A histidine on one helix of the target, a soluble adenylyl cyclase-like protein from Sphingobacteriaceae, offers a binder both a ring to lie against and a hydrogen-bonding partner. Our starting binder, a minibinder of 86 residues, uses it both ways. All structures here are computed, and every change in binding is a model's estimate rather than a measurement.

Target sequence: MNQTFTKQVIAYLTNRKRELEETILHIDNTIAFLSASSIKPLSASLSSDNEVQQVRDDKRKTKAKLKQENTFSSKFKLDKKIAYVLTKIGNGFKDDIVAELHALQPELDIHKLEKFIAVRLSYLLKIGAIQGRKILRRYEYSLFE

Starting binder: NDSELDEFLKLLEDYDFSEEEAEEIKKNARSLFYVVKLLLKEGIDKKEIIKIIKQLIKEFKEKADGAQAYFYILFLEWLLDWVKKQ

Co-folded model of the target and the binder:
Amino acid sequence: MNQTFTKQVIAYLTNRKRELEETILHIDNTIAFLSASSIKPLSASLSSDNEVQQVRDDKRKTKAKLKQENTFSSKFKLDKKIAYVLTKIGNGFKDDIVAELHALQPELDIHKLEKFIAVRLSYLLKIGAIQGRKILRRYEYSLFE
Amino acid sequence: NDSELDEFLKLLEDYDFSEEEAEEIKKNARSLFYVVKLLLKEGIDKKEIIKIIKQLIKEFKEKADGAQAYFYILFLEWLLDWVKKQ
């Protein structure tokens, strides 16, 4: 009887240990992921106090505009690819930009490309890096001059 | 539910990620999903979890560079919608 109870306790503790180890692994992975995405330099919070940083932030927002891009490379970051297309076509809706990029990289899945472009255009418009005007229910995008 | 996430993660098959990159993305996505489920199970306020996910999406959109970062934005938007339905 005592051996049977001890064996049951050991089995329970072994299983509980395994469950805790899995939880710790997921927690550790999540901490690492969030730290890589959210780490702010300690010195940035301490040294770059107020007045100069606020002025620079305003100037950086003004100067965060996408630049014209006259050449294309498949290795460009997505912002540069969007800048190339908008330089080429002048103005375009999301679907126009997707069609141009898919023509340049036909190996890409057009539906996934559309999702990436939609997210990125929305962001670029929000931060003032590109222009957009609403025509009916659609945005027409362009670079700043 | 892990099957919902696995369905979302099939999108990785259609991108030009290396096997190593794809496995890293899957690992991070699965762990974050597990932790969000754990927080909900432990009674953490759903509104606070939503707030955190929204902040992560904002930070990724502001800093995003490269295909991995754009995929994480898609995942975080999927996760946000999943949490809202709970």
């Amino acid at each position: 009887m005592n051996q049977t109870f001890t064996k049951q306790v050991i089995a329970y503790l072994t299983n509980r240990k395994r469950e805790l180890e899995e939880t710790i692994l997921h927690i550790d992975n999540t901490i690492a992921f969030l730290s890589a995405s959210s780490i702010k330099p300690l010195s940035a919070s301490l040294s770059s106090d107020n007045e100069v940083q606020q002025v620079r932030d305003d100037k950086r927002k003004t100067k965060a505009k996408l630049k014209q891009e006259n050449t294309f490379s498949s290795k460009f970051k997505l912002d540069k690819k969007i800048a190339y297309v908008l330089t080429k076509i002048g103005n375009g809706f999301k679907d126009d930009i997707v069609a141009e990029l898919h023509a340049l990289q036909p190996e890409l899945d057009i539906h996934k490309l559309e999702k990436f472009i939609a997210v990125r255009l929305s962001y670029l418009l929000k931060i003032g890096a590109i222009q957009g005007r609403k025509i009916l229910r659609r945005y027409e995008y362009s670079l700043f001059e | 539910n892990d099957s919902e996430l696995d369905e979302f993660l099939k999108l990785l098959e259609d991108y030009d990620f290396s096997e190593e990159e794809a496995e890293e993305i899957k690992k991070n996505a699965r762990s974050l999903f597990y932790v969000v489920k754990l927080l909900l199970k432990e009674g953490i306020d759903k509104k606070e979890i939503i707030k955190i996910i929204k902040q992560l999406i904002k930070e990724f959109k502001e800093k995003a560079d490269g295909a991995q970062a754009y995929f994480y934005i898609l995942f975080l938007e999927w996760l946000l919608d999943w949490v809202k339905k709970q």

The binder's second helix lies along the target helix carrying that histidine, H26. Binder S31, Y34 and V35 gather around it, while N28, F60 and Y72 meet target F33 farther along. Binder Y70 reaches a separate helix and hydrogen-bonds to target R120. Each design is made from, and compared with, the best so far, which I call the reference. Mutations always refer to the binder.

## Design 1: S31 and Y34

S31→R replaces a serine that hydrogen-bonds to target H26 and N29, with a backbone hydrogen bond to T30. Y34→E replaces a tyrosine that rests on target T23 and H26 and hydrogen-bonds to T23. Predicted affinity decreases sharply, and the model cannot place the binder reliably. Arginine may be too long for the serine's niche, and glutamate lacks the ring, but either could be responsible.

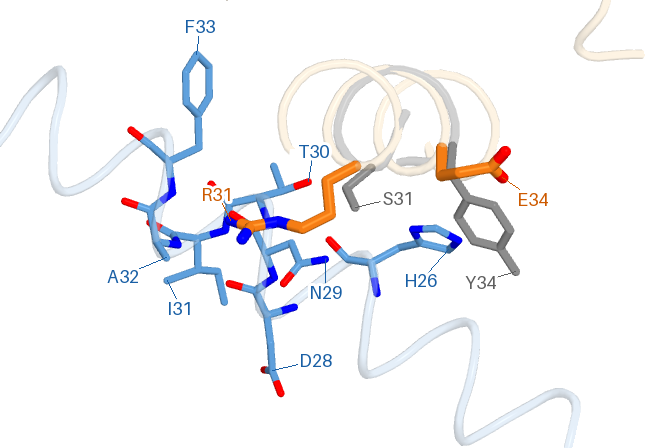
S31→R and Y34→E near target H26, N29 and T30, with old side chains gray, new ones orange and target residues blue. In every panel, a dashed line is a polar contact in that particular model; the description keeps to bonds found in a majority of the models.

## Design 2: L11, L12, E13 and L32

L11→F, L12→I and E13→L alter first-helix residues with no lasting target contact, while L32→R changes a leucine that grazes target T30 and F33. The predicted effect is strongly negative, with no dependable pose. The old contacts explain little, although a charge in place of L32 could disturb nonpolar packing in the binder or at the interface.

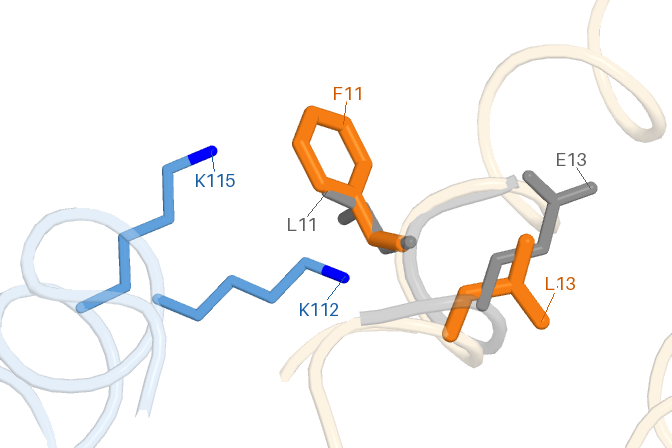
L11→F and E13→L, with target K112 and K115.

## Design 3: L12, S31, V35 and F71

S31→K again changes the hydrogen-bonding serine, and V35→F enlarges a valine seated against target H26, I27 and T30. L12→D and F71→V affect residues that make no regular contact. This design comes out far behind in the prediction, its placement uncertain. Crowding near target H26 is plausible, as is damage to the binder's fold from shrinking or charging its hydrophobic residues.

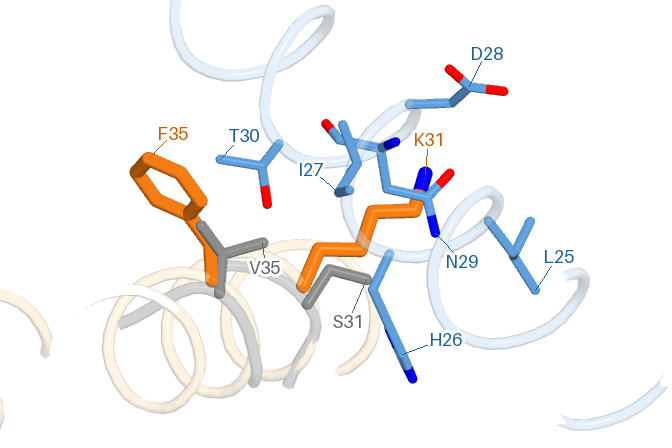
V35→F and S31→K beside target H26, I27, N29 and T30.

## Design 4: K10 and V35

K10→W changes a lysine without a steady target partner, and V35→Q changes the valine against target H26, I27 and T30. The pair is predicted to weaken binding greatly, and no convincing complex emerges. I suspect the longer, polar glutamine fits poorly against I27, though the tryptophan cannot be cleared.

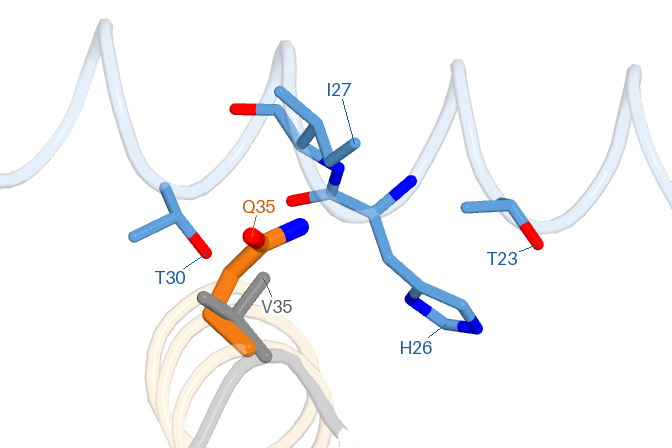
V35→Q with target T23, H26, I27 and T30.

## Design 5: E13 and D65

E13→D shortens one acidic side chain and D65→K reverses the charge of another; neither original holds on to the target. Predicted affinity is about the same. The pose shifts, D13 makes a backbone hydrogen bond with target K77, and K65 brushes target K126. These peripheral contacts apparently add little overall.

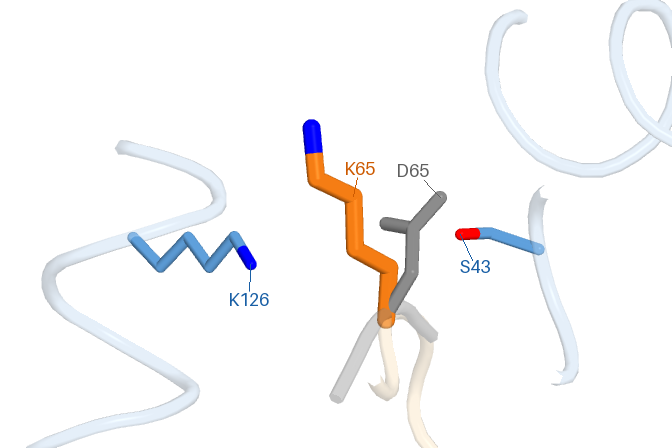
D65→K near target S43 and K126.

## Design 6: D16 and A64

D16→E and A64→P both fall in loops, at residues without persistent target contacts. The predicted effect is roughly neutral. In a shifted pose, E16 still finds no partner and P64 only skims target L42, so the loops seem to tolerate these changes.

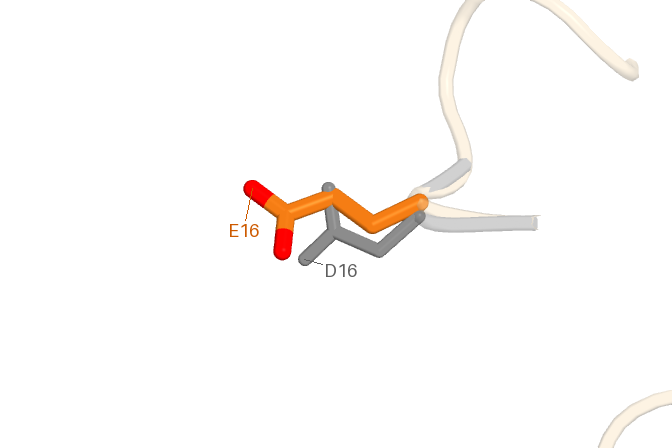
D16→E, with no target residue near enough to draw.

## Design 7: L12 and S31

L12→Y changes a leucine with no stable target contact, and S31→N puts an amide in place of the hydroxyl serving target H26 and N29. Predicted affinity is lower, and the pose is unreliable. Asparagine can hydrogen-bond too, so size or geometry may matter at 31, with the caveat that L12 also changes.

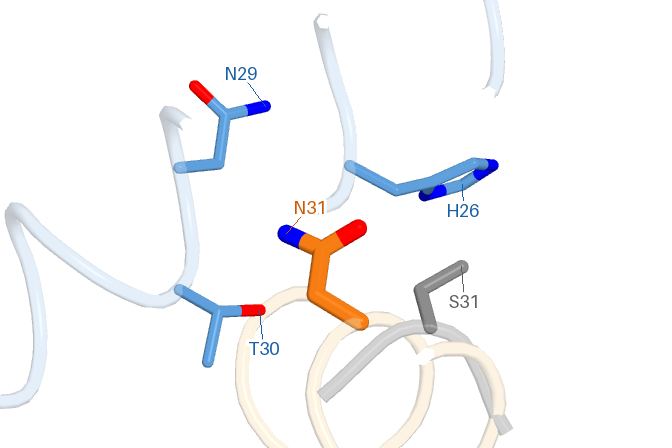
S31→N among target H26, N29 and T30.

## Design 8: Y34 and E77

Y34→F removes the hydroxyl that bonds to target T23, and E77→R reverses a charge with no consistent target partner. The design comes out level in the prediction. F34 still lies on T23 and H26, R77 remains unengaged, and a shift in pose brings binder L11 onto target F116. The ring at 34 probably matters more than its hydrogen bond.

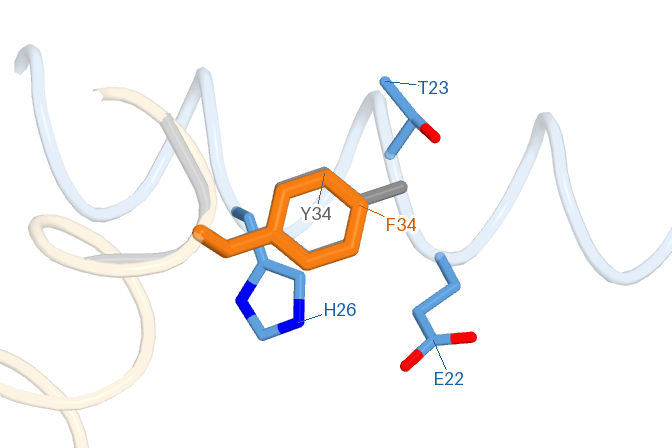
Y34→F against target E22, T23 and H26.

## Design 9: Y15, L32, Y34 and V35

Y34→M and V35→I change two residues resting on target H26. With them come L32→Y, at the fringe of target T30 and F33, and Y15→T, at a loop residue not engaging the target. Predicted affinity decreases steeply, and the binder has no well-defined position. Losing the ring at 34 and adding bulk at 32 and 35 could each spoil a close fit.

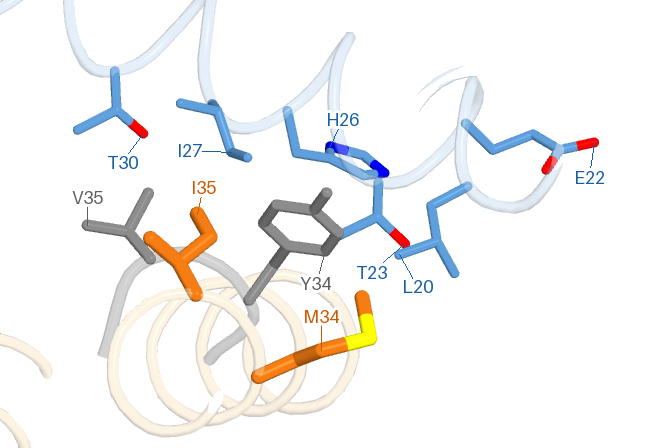
Y34→M and V35→I near target T23, H26, I27 and T30.

## Design 10: K27 and F71

K27→R swaps a lysine leaning on target N29 for another long cation, while F71→W enlarges a ring with no steady target contact. Predicted affinity hardly moves. R27 keeps the N29 contact and W71 gains none, as one might expect of conservative changes. The pose does shift, bringing binder L74 against target V119.

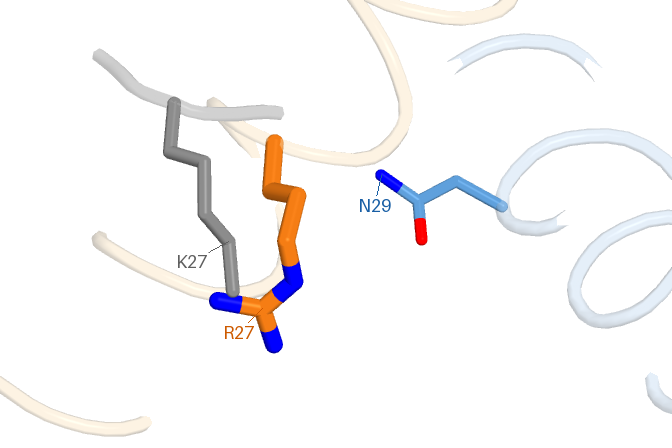
K27→R beside target N29.

## Design 11: Y15 and R30

Y15→W enlarges the unengaged loop tyrosine, and R30→Y replaces an arginine that just reaches target H26. Predicted affinity increases, and this becomes the reference.

W15 now lies against target R120, while Y30 has no lasting contact. As the pose shifts, binder L11 meets target F116, A67 meets Y123, and A64 forms a backbone hydrogen bond with K126. A broad indole suits arginine's flat guanidinium and aliphatic stem, which may help seat the binder on this second helix. Removing R30 could also contribute.

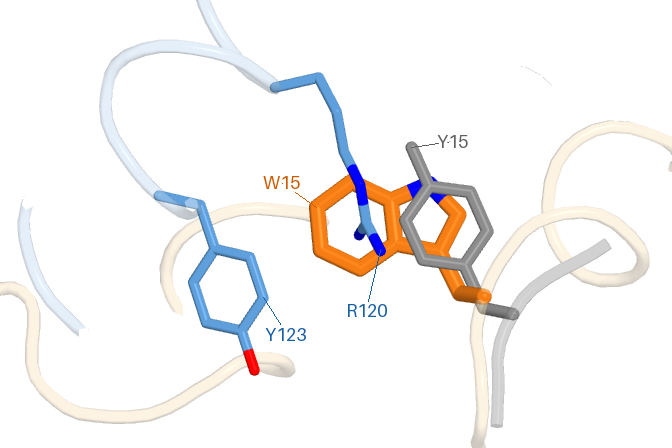
Y15→W with target R120 and Y123.

## Design 12: D65 and Y72

In the new reference, binder D65 forms a salt bridge with target K61 while sitting near the like-charged D57, and binder Y72 rests on target F33. D65→K with Y72→P is predicted to weaken binding, and the model settles on no trustworthy pose. Proline probably disrupts the fourth helix. The lysine was tolerated in design 5, but here it also forfeits a salt bridge.

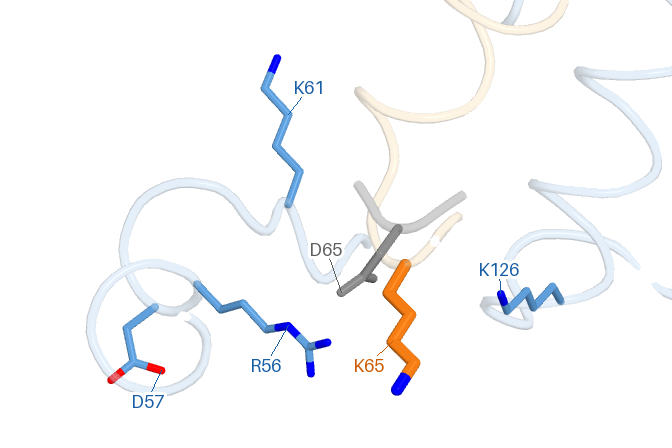
D65→K near target R56, D57, K61 and K126.

## Design 13: E21 and A67

E21→Q neutralizes a glutamate paired with target R60, and A67→S adds a hydroxyl to the alanine against target Y123. Predicted affinity is essentially unchanged, so neither mutation is kept. S67 retains Y123 and hydrogen-bonds to target R120. Binder D14 and W15 gain contact with target F116, and D14 bonds backbone to backbone with target L78. Q21, however, loses the salt bridge, which may cancel those gains.

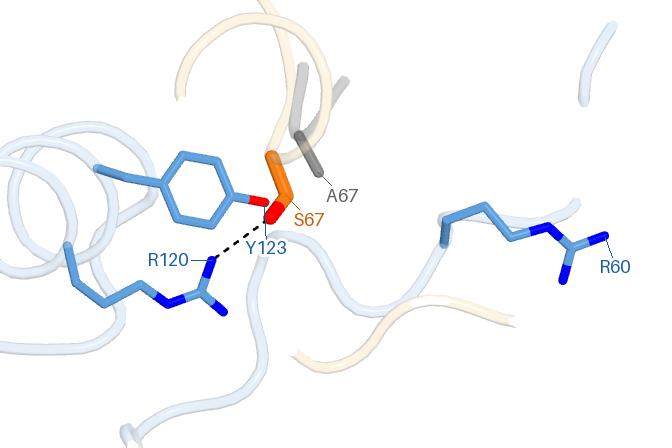
A67→S with target R60, R120 and Y123.

## Design 14: G66 and A67

G66→S changes a loop glycine that lightly touches target Y123, and A67→S again changes the alanine on that ring. The predicted effect is positive, and both serines enter the reference.

The new contacts with target R120, F116 and L78 recur, while S66 stays marginal. Serine at 67 seems small enough to fit against Y123 while accepting a hydrogen bond from R120. The difference from design 13 could come from keeping E21 or from S66 restraining the loop.

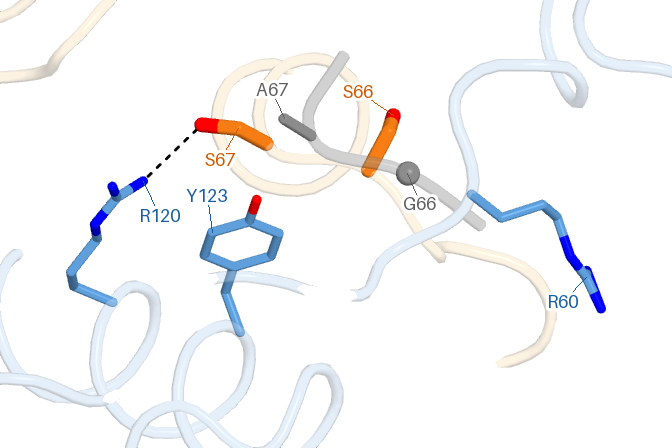
A67→S and G66→S near target R60, R120 and Y123.

## Design 15: D14, W15, D65 and K85

D14→Q changes the residue on target F116 whose backbone bonds to L78. W15→Y restores tyrosine where tryptophan covers target L78, F116, V119 and R120. D65→T replaces an aspartate now only grazing target K61 and K126, and K85→A trims a lysine with no steady contact. The design comes out ahead in the prediction, and all four mutations carry forward.

Q14 preserves the aspartate's contacts. Y15 keeps F116 and R120 and adds a backbone hydrogen bond with target K77. T65 skims target Y123, K126 and I127, and A85 stays unengaged. Binder D16 also no longer sits close to target D79. Less repulsion and a better-seated loop may explain the gain, which no single mutation can claim. Evidently tryptophan is not required at 15.

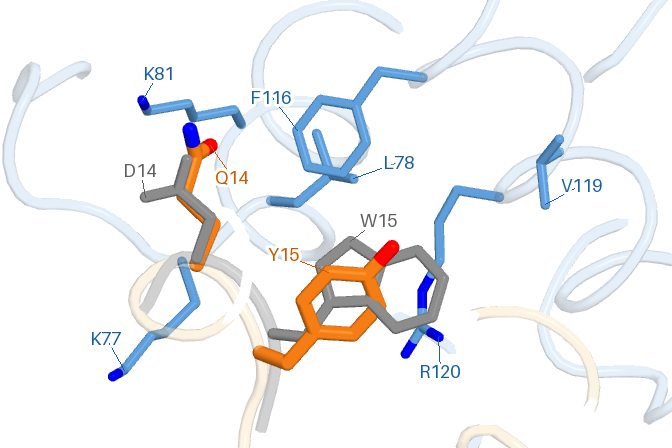
W15→Y and D14→Q among target K77, L78, K81, F116 and R120.

## Design 16: Y72 and E77

Y72→N shrinks the residue on target F33, and E77→M replaces a glutamate at the edge of target V119. Predicted affinity is higher, and both mutations are kept.

N72 still meets F33, while M77 lies across target V119 and K115. Methionine plausibly suits valine and the hydrocarbon stem of lysine better than a charged residue does; arginine found no contact here in design 8, on an earlier reference. The asparagine's share remains unresolved.

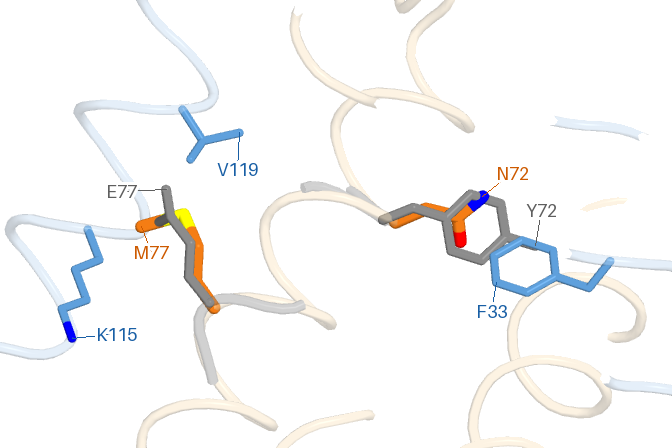
E77→M and Y72→N with target F33, K115 and V119.

## What the target asks of a binder

Design 16 is the best overall, with a confidently modelled interface and predicted affinity far higher than at the start. It carries D14→Q, R30→Y, D65→T, G66→S, A67→S, Y72→N, E77→M and K85→A.

Its sequence: NDSELDEFLKLLEQYDFSEEEAEEIKKNAYSLFYVVKLLLKEGIDKKEIIKIIKQLIKEFKEKATSSQAYFNILFLMWLLDWVKAQ

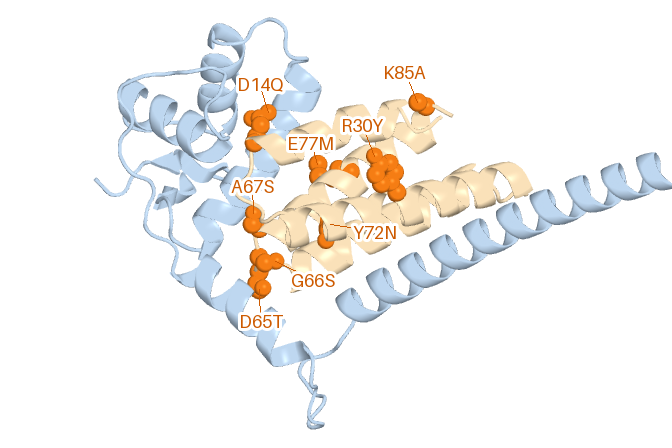
The whole complex, target pale blue and binder pale orange, with side chains that differ from the start as orange spheres.

The predictions favor a binder that spans two patches. Around target H26, they favor a small hydroxyl at binder 31, an aromatic ring at 34 and a compact hydrophobe at 35. Binder L56 and F60 continue this surface over target L34 and F33, while position 72 can meet F33 without a ring.

On the helix from target K115 to K126, the favored surface is mostly nonpolar: binder L11, Y70, L74 and M77 cover F116, V119 and their neighbors, with an aromatic residue at 15 against R120. Polar contacts border it, with binder S67 bonding to target R120, Q14 to K81 and the L78 backbone, and D81 pairing with K115.

The predictions argue against larger residues at binder 31, 32 and 35, loss of the ring at 34, and proline in the fourth helix, and they hint that the E21 salt bridge is worth keeping. Each of these changes came with others, so the warnings are inferences rather than isolated effects.